# Changes to a nanobody against ABC-three component system middle component 1

The target is ABC-three component system middle component 1 from Chryseobacterium.

Target sequence: MITIINNLLLQLELLSTPLEFGLLYSFKNSTKKSYWLVTEEENLTTVIDKQSDYFEQCRGILNNEWFDKNANLLILHKVDEINEKIHQQVLKVEEDPYLLKKQVLLYKDTEVEKLNEILNTENITLKEFLDQNLLIDKVYEIHKNQINNNNWESLIYRIAQKIPIIRLNISRSNGLSVLIEENKQKVDVGNYKEINSLLENIFFQKSSEEILEIDNDLIFNLLNGKENEN

Starting nanobody, numbered sequentially rather than by an antibody scheme: QVKLQQSGGGLVQPGGSLRLSCAASESVSSNSYMGWYRQAPGNQRELVATINTDGDTQYADSVKGRFTISRDNAKNTVYLQMNNLEPGDTAVYYCNLADLSADSRMVRYWGQGTQVTVSS

Folding the sequences together gives this model.
Amino acid sequence: MITIINNLLLQLELLSTPLEFGLLYSFKNSTKKSYWLVTEEENLTTVIDKQSDYFEQCRGILNNEWFDKNANLLILHKVDEINEKIHQQVLKVEEDPYLLKKQVLLYKDTEVEKLNEILNTENITLKEFLDQNLLIDKVYEIHKNQINNNNWESLIYRIAQKIPIIRLNISRSNGLSVLIEENKQKVDVGNYKEINSLLENIFFQKSSEEILEIDNDLIFNLLNGKENEN
Amino acid sequence: QVKLQQSGGGLVQPGGSLRLSCAASESVSSNSYMGWYRQAPGNQRELVATINTDGDTQYADSVKGRFTISRDNAKNTVYLQMNNLEPGDTAVYYCNLADLSADSRMVRYWGQGTQVTVSS
Repeated sequence: MITIINNLLLQLELLSTPLEFGLLYSFKNSTKKSYWLVTEEENLTTVIDKQSDYFEQCRGILNNEWFDKNANLLILHKVDEINEKIHQQVLKVEEDPYLLKKQVLLYKDTEVEKLNEILNTENITLKEFLDQNLLIDKVYEIHKNQINNNNWESLIYRIAQKIPIIRLNISRSNGLSVLIEENKQKVDVGNYKEINSLLENIFFQKSSEEILEIDNDLIFNLLNGKENEN
Repeated sequence: QVKLQQSGGGLVQPGGSLRLSCAASESVSSNSYMGWYRQAPGNQRELVATINTDGDTQYADSVKGRFTISRDNAKNTVYLQMNNLEPGDTAVYYCNLADLSADSRMVRYWGQGTQVTVSS
């Protein structure tokens, strides 16, 4: 999992610095003030105890006035199954307000294997795969309804949700138009009504070029925010 | 399995210089990082400097401007030039290779360690 994430973050123009406990990232473009530590953690309950040491070692490398308020920890955690017990552990970690802003990316080995297989078969990068697939309705429905399948669909949504600095390059003719049309057809389904309203507010008031440059955080929060309300 | 062979180090007076070398037994992947860590007695091991295959470098704040990491890809060797050494630089220095070519985990290889002592 960490190799896939490293390849993605390098493609997003981040510099990677290996630490004993993970990988520290900063943007090559110094005007971007977002700093990411990526770790593999076998036990989520110990992360809160470790974060002070992680924070100090990262600060010793970056040492700038922006780090303390813009430090993020992406925790890679392998599970056999995604269930309510693991979700409660994730919430405890992510709700901790101190030091690093924490995000837990759950994954299964089978999901990673399937993702690697399709990236290799299609000979494309993960970033290109995200651009092509995240707004396809059928892929989204699999993620929403089959979170414990052994395939890549749910994993790519979790990657994009937990790494908000991903900027999607969505083709206007293929991805966005299809999404808008399918959401209109589902407007009578209660759970899509709020999502469709949010999308209309964002896209209706912006030019085509502004829509293509919308922050991926905003898009994914709108598409996936209802899953976290329950 | 990659082996890391370190050389250099020793005893030096404050303000002196040393050069450390670390040779990998095999060609390293383009998705790998080489670097130096150090550990003083009673302390945790800390990062000193790293370099990737493209030559991008990072330094601990405590060594910036005094230490320089460099890489010879043809020799699979990384060097650490240490200038203006201070007593606080006294530690065992470890070469490290972090290889991200594995599917799900970062694989780390460590050198044997080299003592650096800065003593007045």

Every structure and effect on binding described here is predicted by computation, not measured.

## Round 1: alanine 98 to phenylalanine, arginine 108 to isoleucine

Predicted binding is weaker with these CDR3 changes. In the starting design, which remains the parent, Ala98 grazes target Pro18, while Arg108 lies against target Glu20 and hydrogen-bonds to the backbone there and at Leu19. Isoleucine has no side-chain donor, and phenylalanine may crowd Pro18, but the variant cannot be placed reliably enough to check either idea.

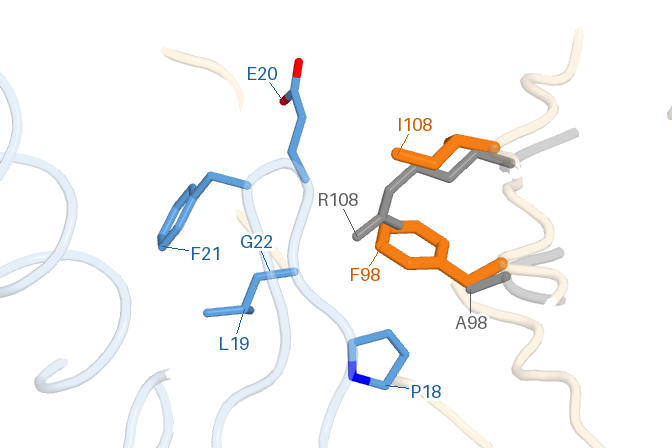
Arginine 108 to isoleucine and alanine 98 to phenylalanine beside target Pro18 to Gly22, with old side chains gray, new ones orange and target residues blue. Only one of the repeated predictions is pictured each time, with dashes for its possible hydrogen bonds; only those that persist from model to model count as bonds in the text.

## Round 2: aspartate 103 to asparagine, arginine 108 to tyrosine

Computed binding goes down sharply. The parent's Asp103 only brushes target Thr3, and a rigid tyrosine may be unable to reproduce arginine's bonds to the target backbone. With no dependable model of the complex, neither change can be singled out.

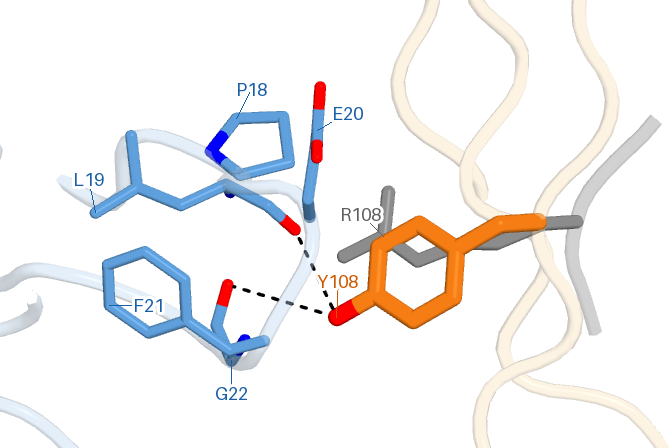
Arginine 108 to tyrosine beside target Pro18 to Gly22.

## Round 3: asparagine 31 to proline

Predicted binding is much stronger, and this variant becomes the parent. Asn31, in CDR1, skims the target helix at Thr3, Asn6 and Asn7, whereas proline rests against Leu10 of that helix. The nonpolar ring suits leucine and may also steady the loop. The gain comes even though binder Arg108 loses its hydrogen bond to the backbone of target Glu20.

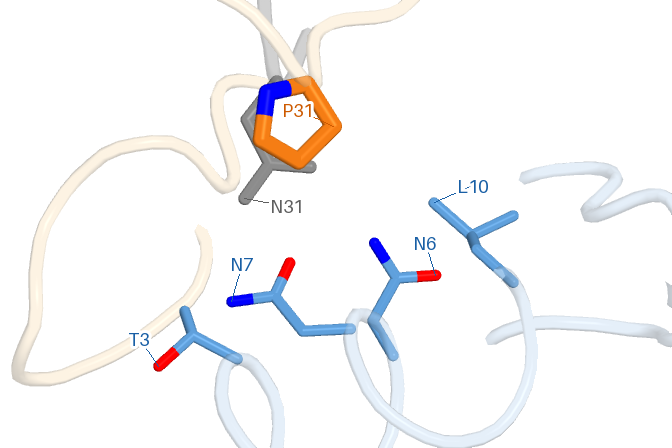
Asparagine 31 to proline near target Thr3, Asn6, Asn7 and Leu10.

## Round 4: tyrosine 33 to methionine, tyrosine 59 to aspartate

Together these changes are expected to help, and both are kept. Met33 in CDR1 covers target Ser16 and Pro18 as tyrosine does, and position 59 in CDR2 stays at the fringe of target Ile61. Flexible methionine might fit more comfortably, but the contacts do not explain the gain.

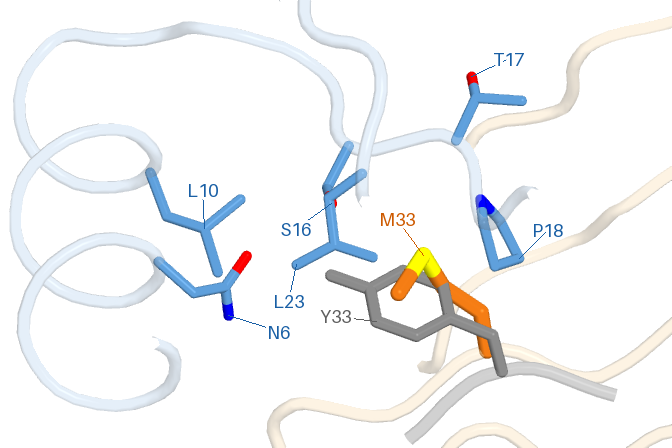
Tyrosine 33 to methionine near target Ser16, Thr17 and Pro18.

## Round 5: proline 31 to tyrosine, aspartate 103 to phenylalanine

The pair greatly reduces predicted binding. In the parent, Pro31 meets target Leu10 and Asp103 makes a backbone hydrogen bond with target Thr3. The variant's position is uncertain. Giving up the favorable proline plausibly costs something, and either aromatic ring may be too bulky.

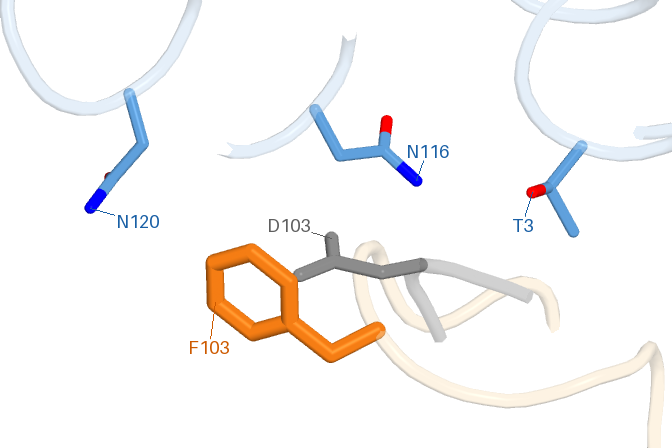
Aspartate 103 to phenylalanine, overlaid on the parent's pose, near target Thr3, Asn116 and Asn120.

## Round 6: aspartate 103 to glycine

This change alone makes predicted binding much weaker, and no convincing complex emerges. Glycine could in principle keep a backbone bond with target Thr3, so the loss suggests that the aspartate side chain matters or that glycine loosens CDR3.

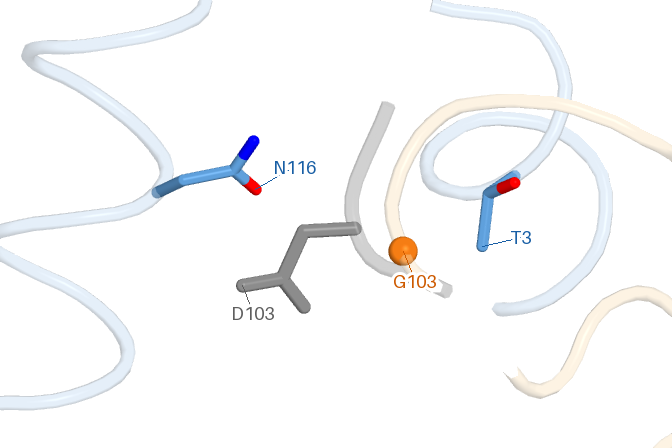
Aspartate 103 to glycine near target Thr3 and Asn116.

## Round 7: aspartate 56 to tryptophan, alanine 102 to serine

Computed binding falls steeply. The parent's Asp56, in CDR2, lies against target Leu15 and forms a salt bridge with target Lys28, while its Ala102 has a backbone hydrogen bond with target Thr3. Tryptophan adds bulk and removes the charge pairing, a plausible cause, although the variant's own contacts are unresolved and serine may contribute.

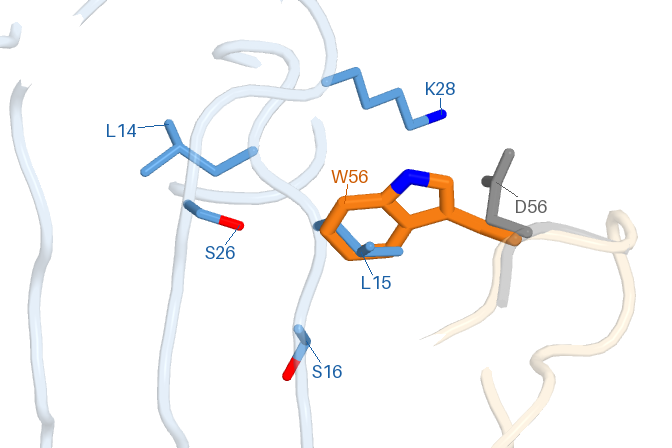
Aspartate 56 to tryptophan, overlaid on the parent's pose, near target Leu15 and Lys28.

## Round 8: leucine 100 to valine, aspartate 103 to threonine

These changes are expected to hurt considerably. Binder Leu100 reaches target Asn6 and Leu23, which the shorter valine may fail to do. Both new residues branch close to the backbone and could distort CDR3 near target Thr3, but there is no trustworthy structure to show it.

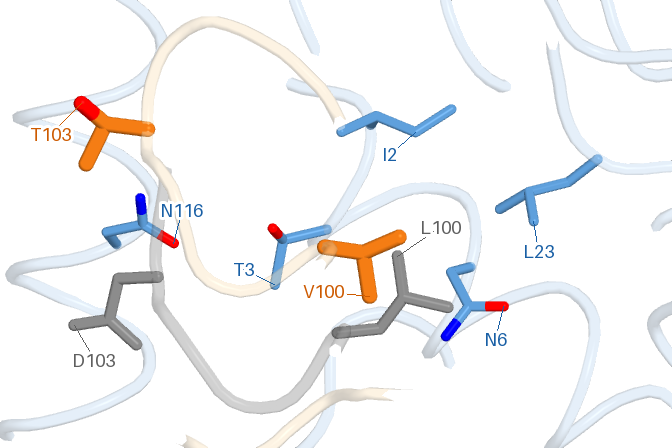
Leucine 100 to valine and aspartate 103 to threonine near target Thr3, Asn6 and Leu23.

## Round 9: serine 104 to alanine, arginine 105 to serine

Predicted binding is far weaker, and the binding mode is uncertain. The parent's Ser104 pairs backbone to backbone with target Met1, and its Arg105 hardly reaches target Ile2 and Thr3. Those contacts do not account for such a loss, so an effect on loop shape is possible.

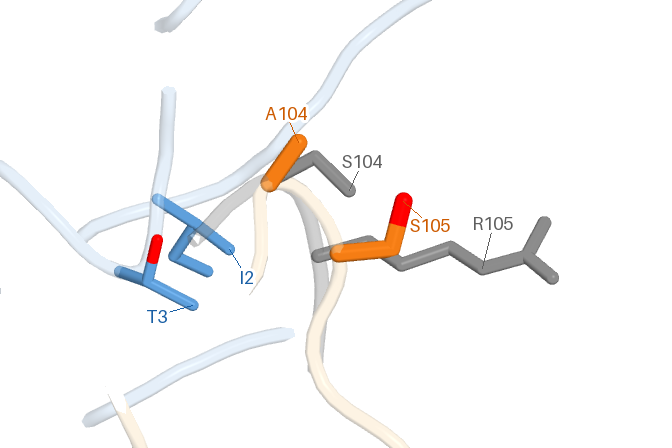
Serine 104 to alanine and arginine 105 to serine, overlaid on the parent's pose, near target Ile2 and Thr3.

## Round 10: alanine 102 to serine, arginine 108 to glutamine

Computed binding drops a long way. Ser102 keeps the backbone bond with target Thr3, and Gln108 still bonds to the backbone of target Leu19 but no longer lies against Glu20. Elsewhere, binder Pro31 leaves target Leu10, binder Gln58 leaves target Thr17, and binder Leu47 shifts from target Leu19 to Thr17. Keeping the hydrogen bonds appears insufficient when the surrounding fit loosens.

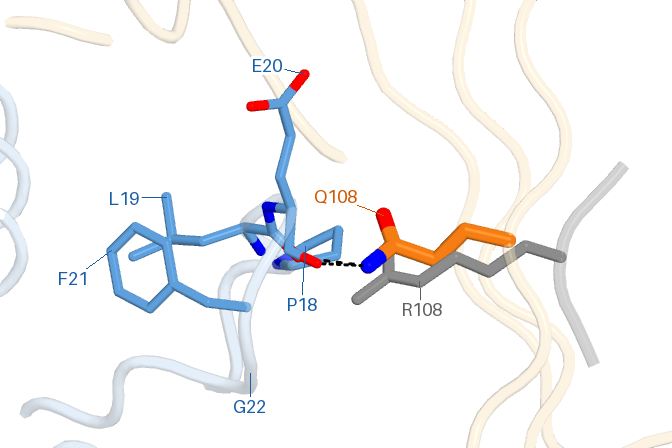
Arginine 108 to glutamine beside target Pro18 to Gly22.

## Round 11: aspartate 56 to asparagine, arginine 108 to leucine

Predicted binding is greatly reduced. Asparagine cannot form the salt bridge with target Lys28, and a leucine side chain cannot hydrogen-bond to the backbone of target Leu19. Either loss could matter, though the variant has no reliable placement.

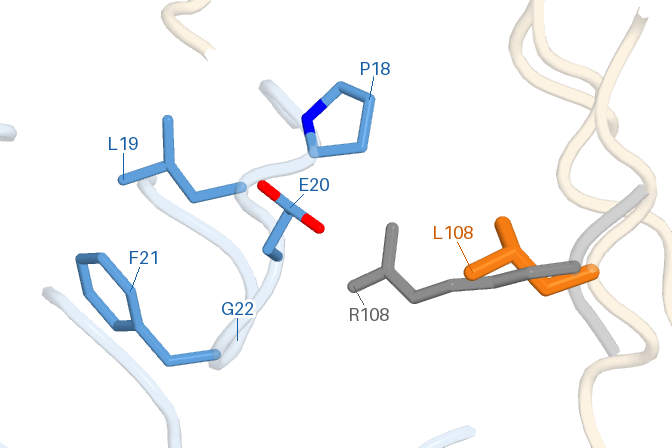
Arginine 108 to leucine, overlaid on the parent's pose, beside target Pro18 to Gly22.

## Round 12: alanine 102 to threonine, arginine 108 to histidine

Computed binding goes up, and both changes pass into the parent. Thr102 retains the backbone bond with target Thr3. His108 bonds to the backbone of target Leu19 and, unlike glutamine, stays against Glu20, perhaps because its ring offers both a polar nitrogen and a flat face.

Binder Met106 gains contact with target Gly22. Meanwhile binder Pro31 and Leu100 part from target Leu10 and Asn6 respectively, and binder Asp103 loses its backbone bond with target Thr3. Those contacts seem dispensable here, and the gain cannot be assigned to either change alone.

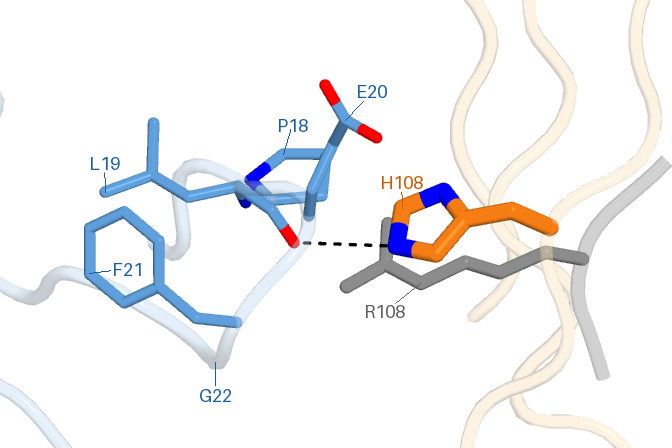
Arginine 108 to histidine beside target Pro18 to Gly22.

## Round 13: aspartate 59 to phenylalanine, arginine 105 to glutamine

Predicted binding is essentially unchanged, so the parent stays. Before and after, binder position 59 only grazes target Ile61, and position 105 only grazes target Ile2 and Thr3. Such marginal contact may explain why quite different side chains are tolerated.

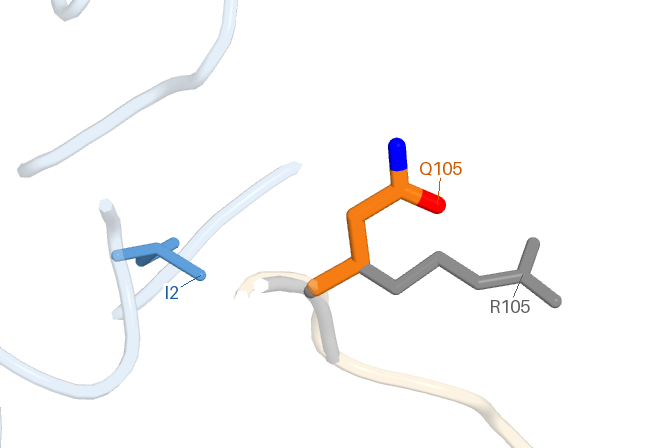
Arginine 105 to glutamine near target Ile2.

## Round 14: leucine 100 to methionine

The change is expected to hurt. Methionine keeps leucine's contact with target Leu23 and also reaches target Asn6, so the contacts alone do not explain the decline. Leucine's shape may fit better, or the more flexible methionine may cost more to hold still.

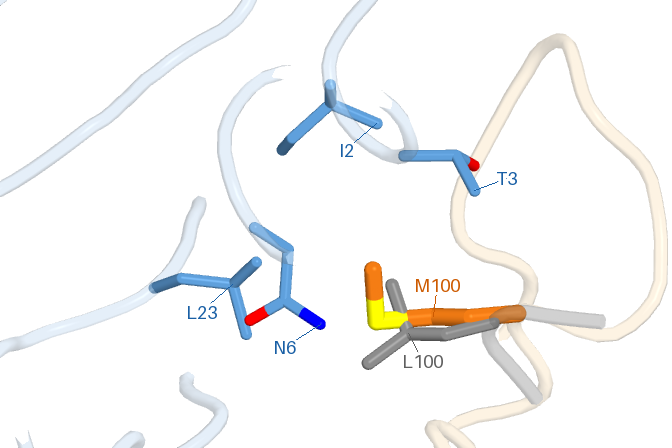
Leucine 100 to methionine near target Asn6 and Leu23.

## Round 15: alanine 98 to phenylalanine

Made alone, this change leaves predicted binding much weaker. The parent's Ala98 now sits directly against target Pro18, and the variant finds no well-defined fit. Too little room for a ring is the likely reason, consistent with round 1.

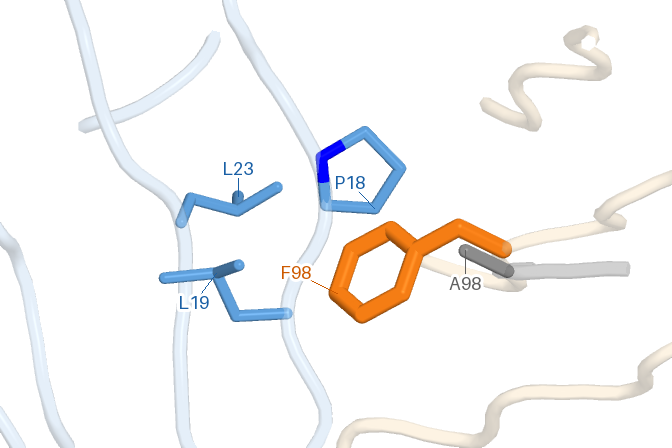
Alanine 98 to phenylalanine near target Pro18, Leu19 and Leu23.

## The resulting design and the target's preferences

The best design comes from round 12, with far stronger predicted binding than the start. It carries asparagine 31 to proline, tyrosine 33 to methionine, tyrosine 59 to aspartate, alanine 102 to threonine and arginine 108 to histidine.

Final sequence: QVKLQQSGGGLVQPGGSLRLSCAASESVSSPSMMGWYRQAPGNQRELVATINTDGDTQDADSVKGRFTISRDNAKNTVYLQMNNLEPGDTAVYYCNLADLSTDSRMVHYWGQGTQVTVSS

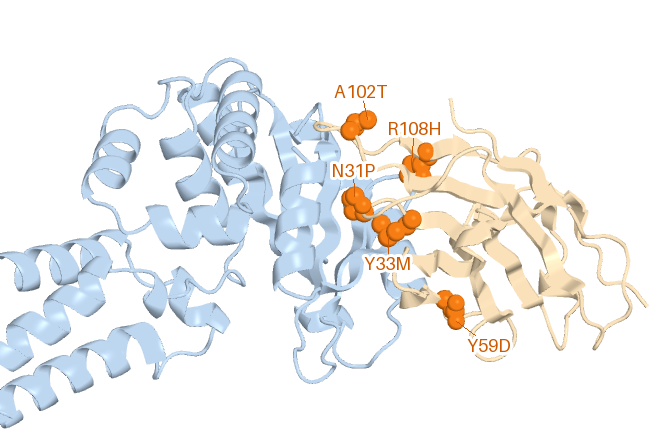
The whole final complex, with the target pale blue, the binder pale orange and side chains that differ from the start as orange spheres.

The predictions favor a binder that closely covers the target from Leu15 to Leu23. Binder Met33, Thr50 and Ala98 surround target Pro18, binder Leu47 meets target Leu19 and Ile61, and binder Leu100 and Met106 cover target Leu23. Framework Tyr37 and Trp110 flank target Glu20, which forms a salt bridge with binder Arg45, while binder Asp61 hydrogen-bonds to target Gly60 and Asn63. These framework contacts are untested by any change.

Single changes give the clearest preferences in the binder: proline at 31, small alanine at 98, leucine over methionine at 100, and aspartate over glycine at 103. Paired changes suggest, less firmly, an acidic residue at 56 facing target Lys28, and a side chain at 108 that both bonds to the target backbone and lies against Glu20, as histidine does when combined with Thr102. The predictions argue against bulk at 98, removing the charge at 56, and changes likely to disturb the CDR3 backbone where it meets target Met1 and Thr3.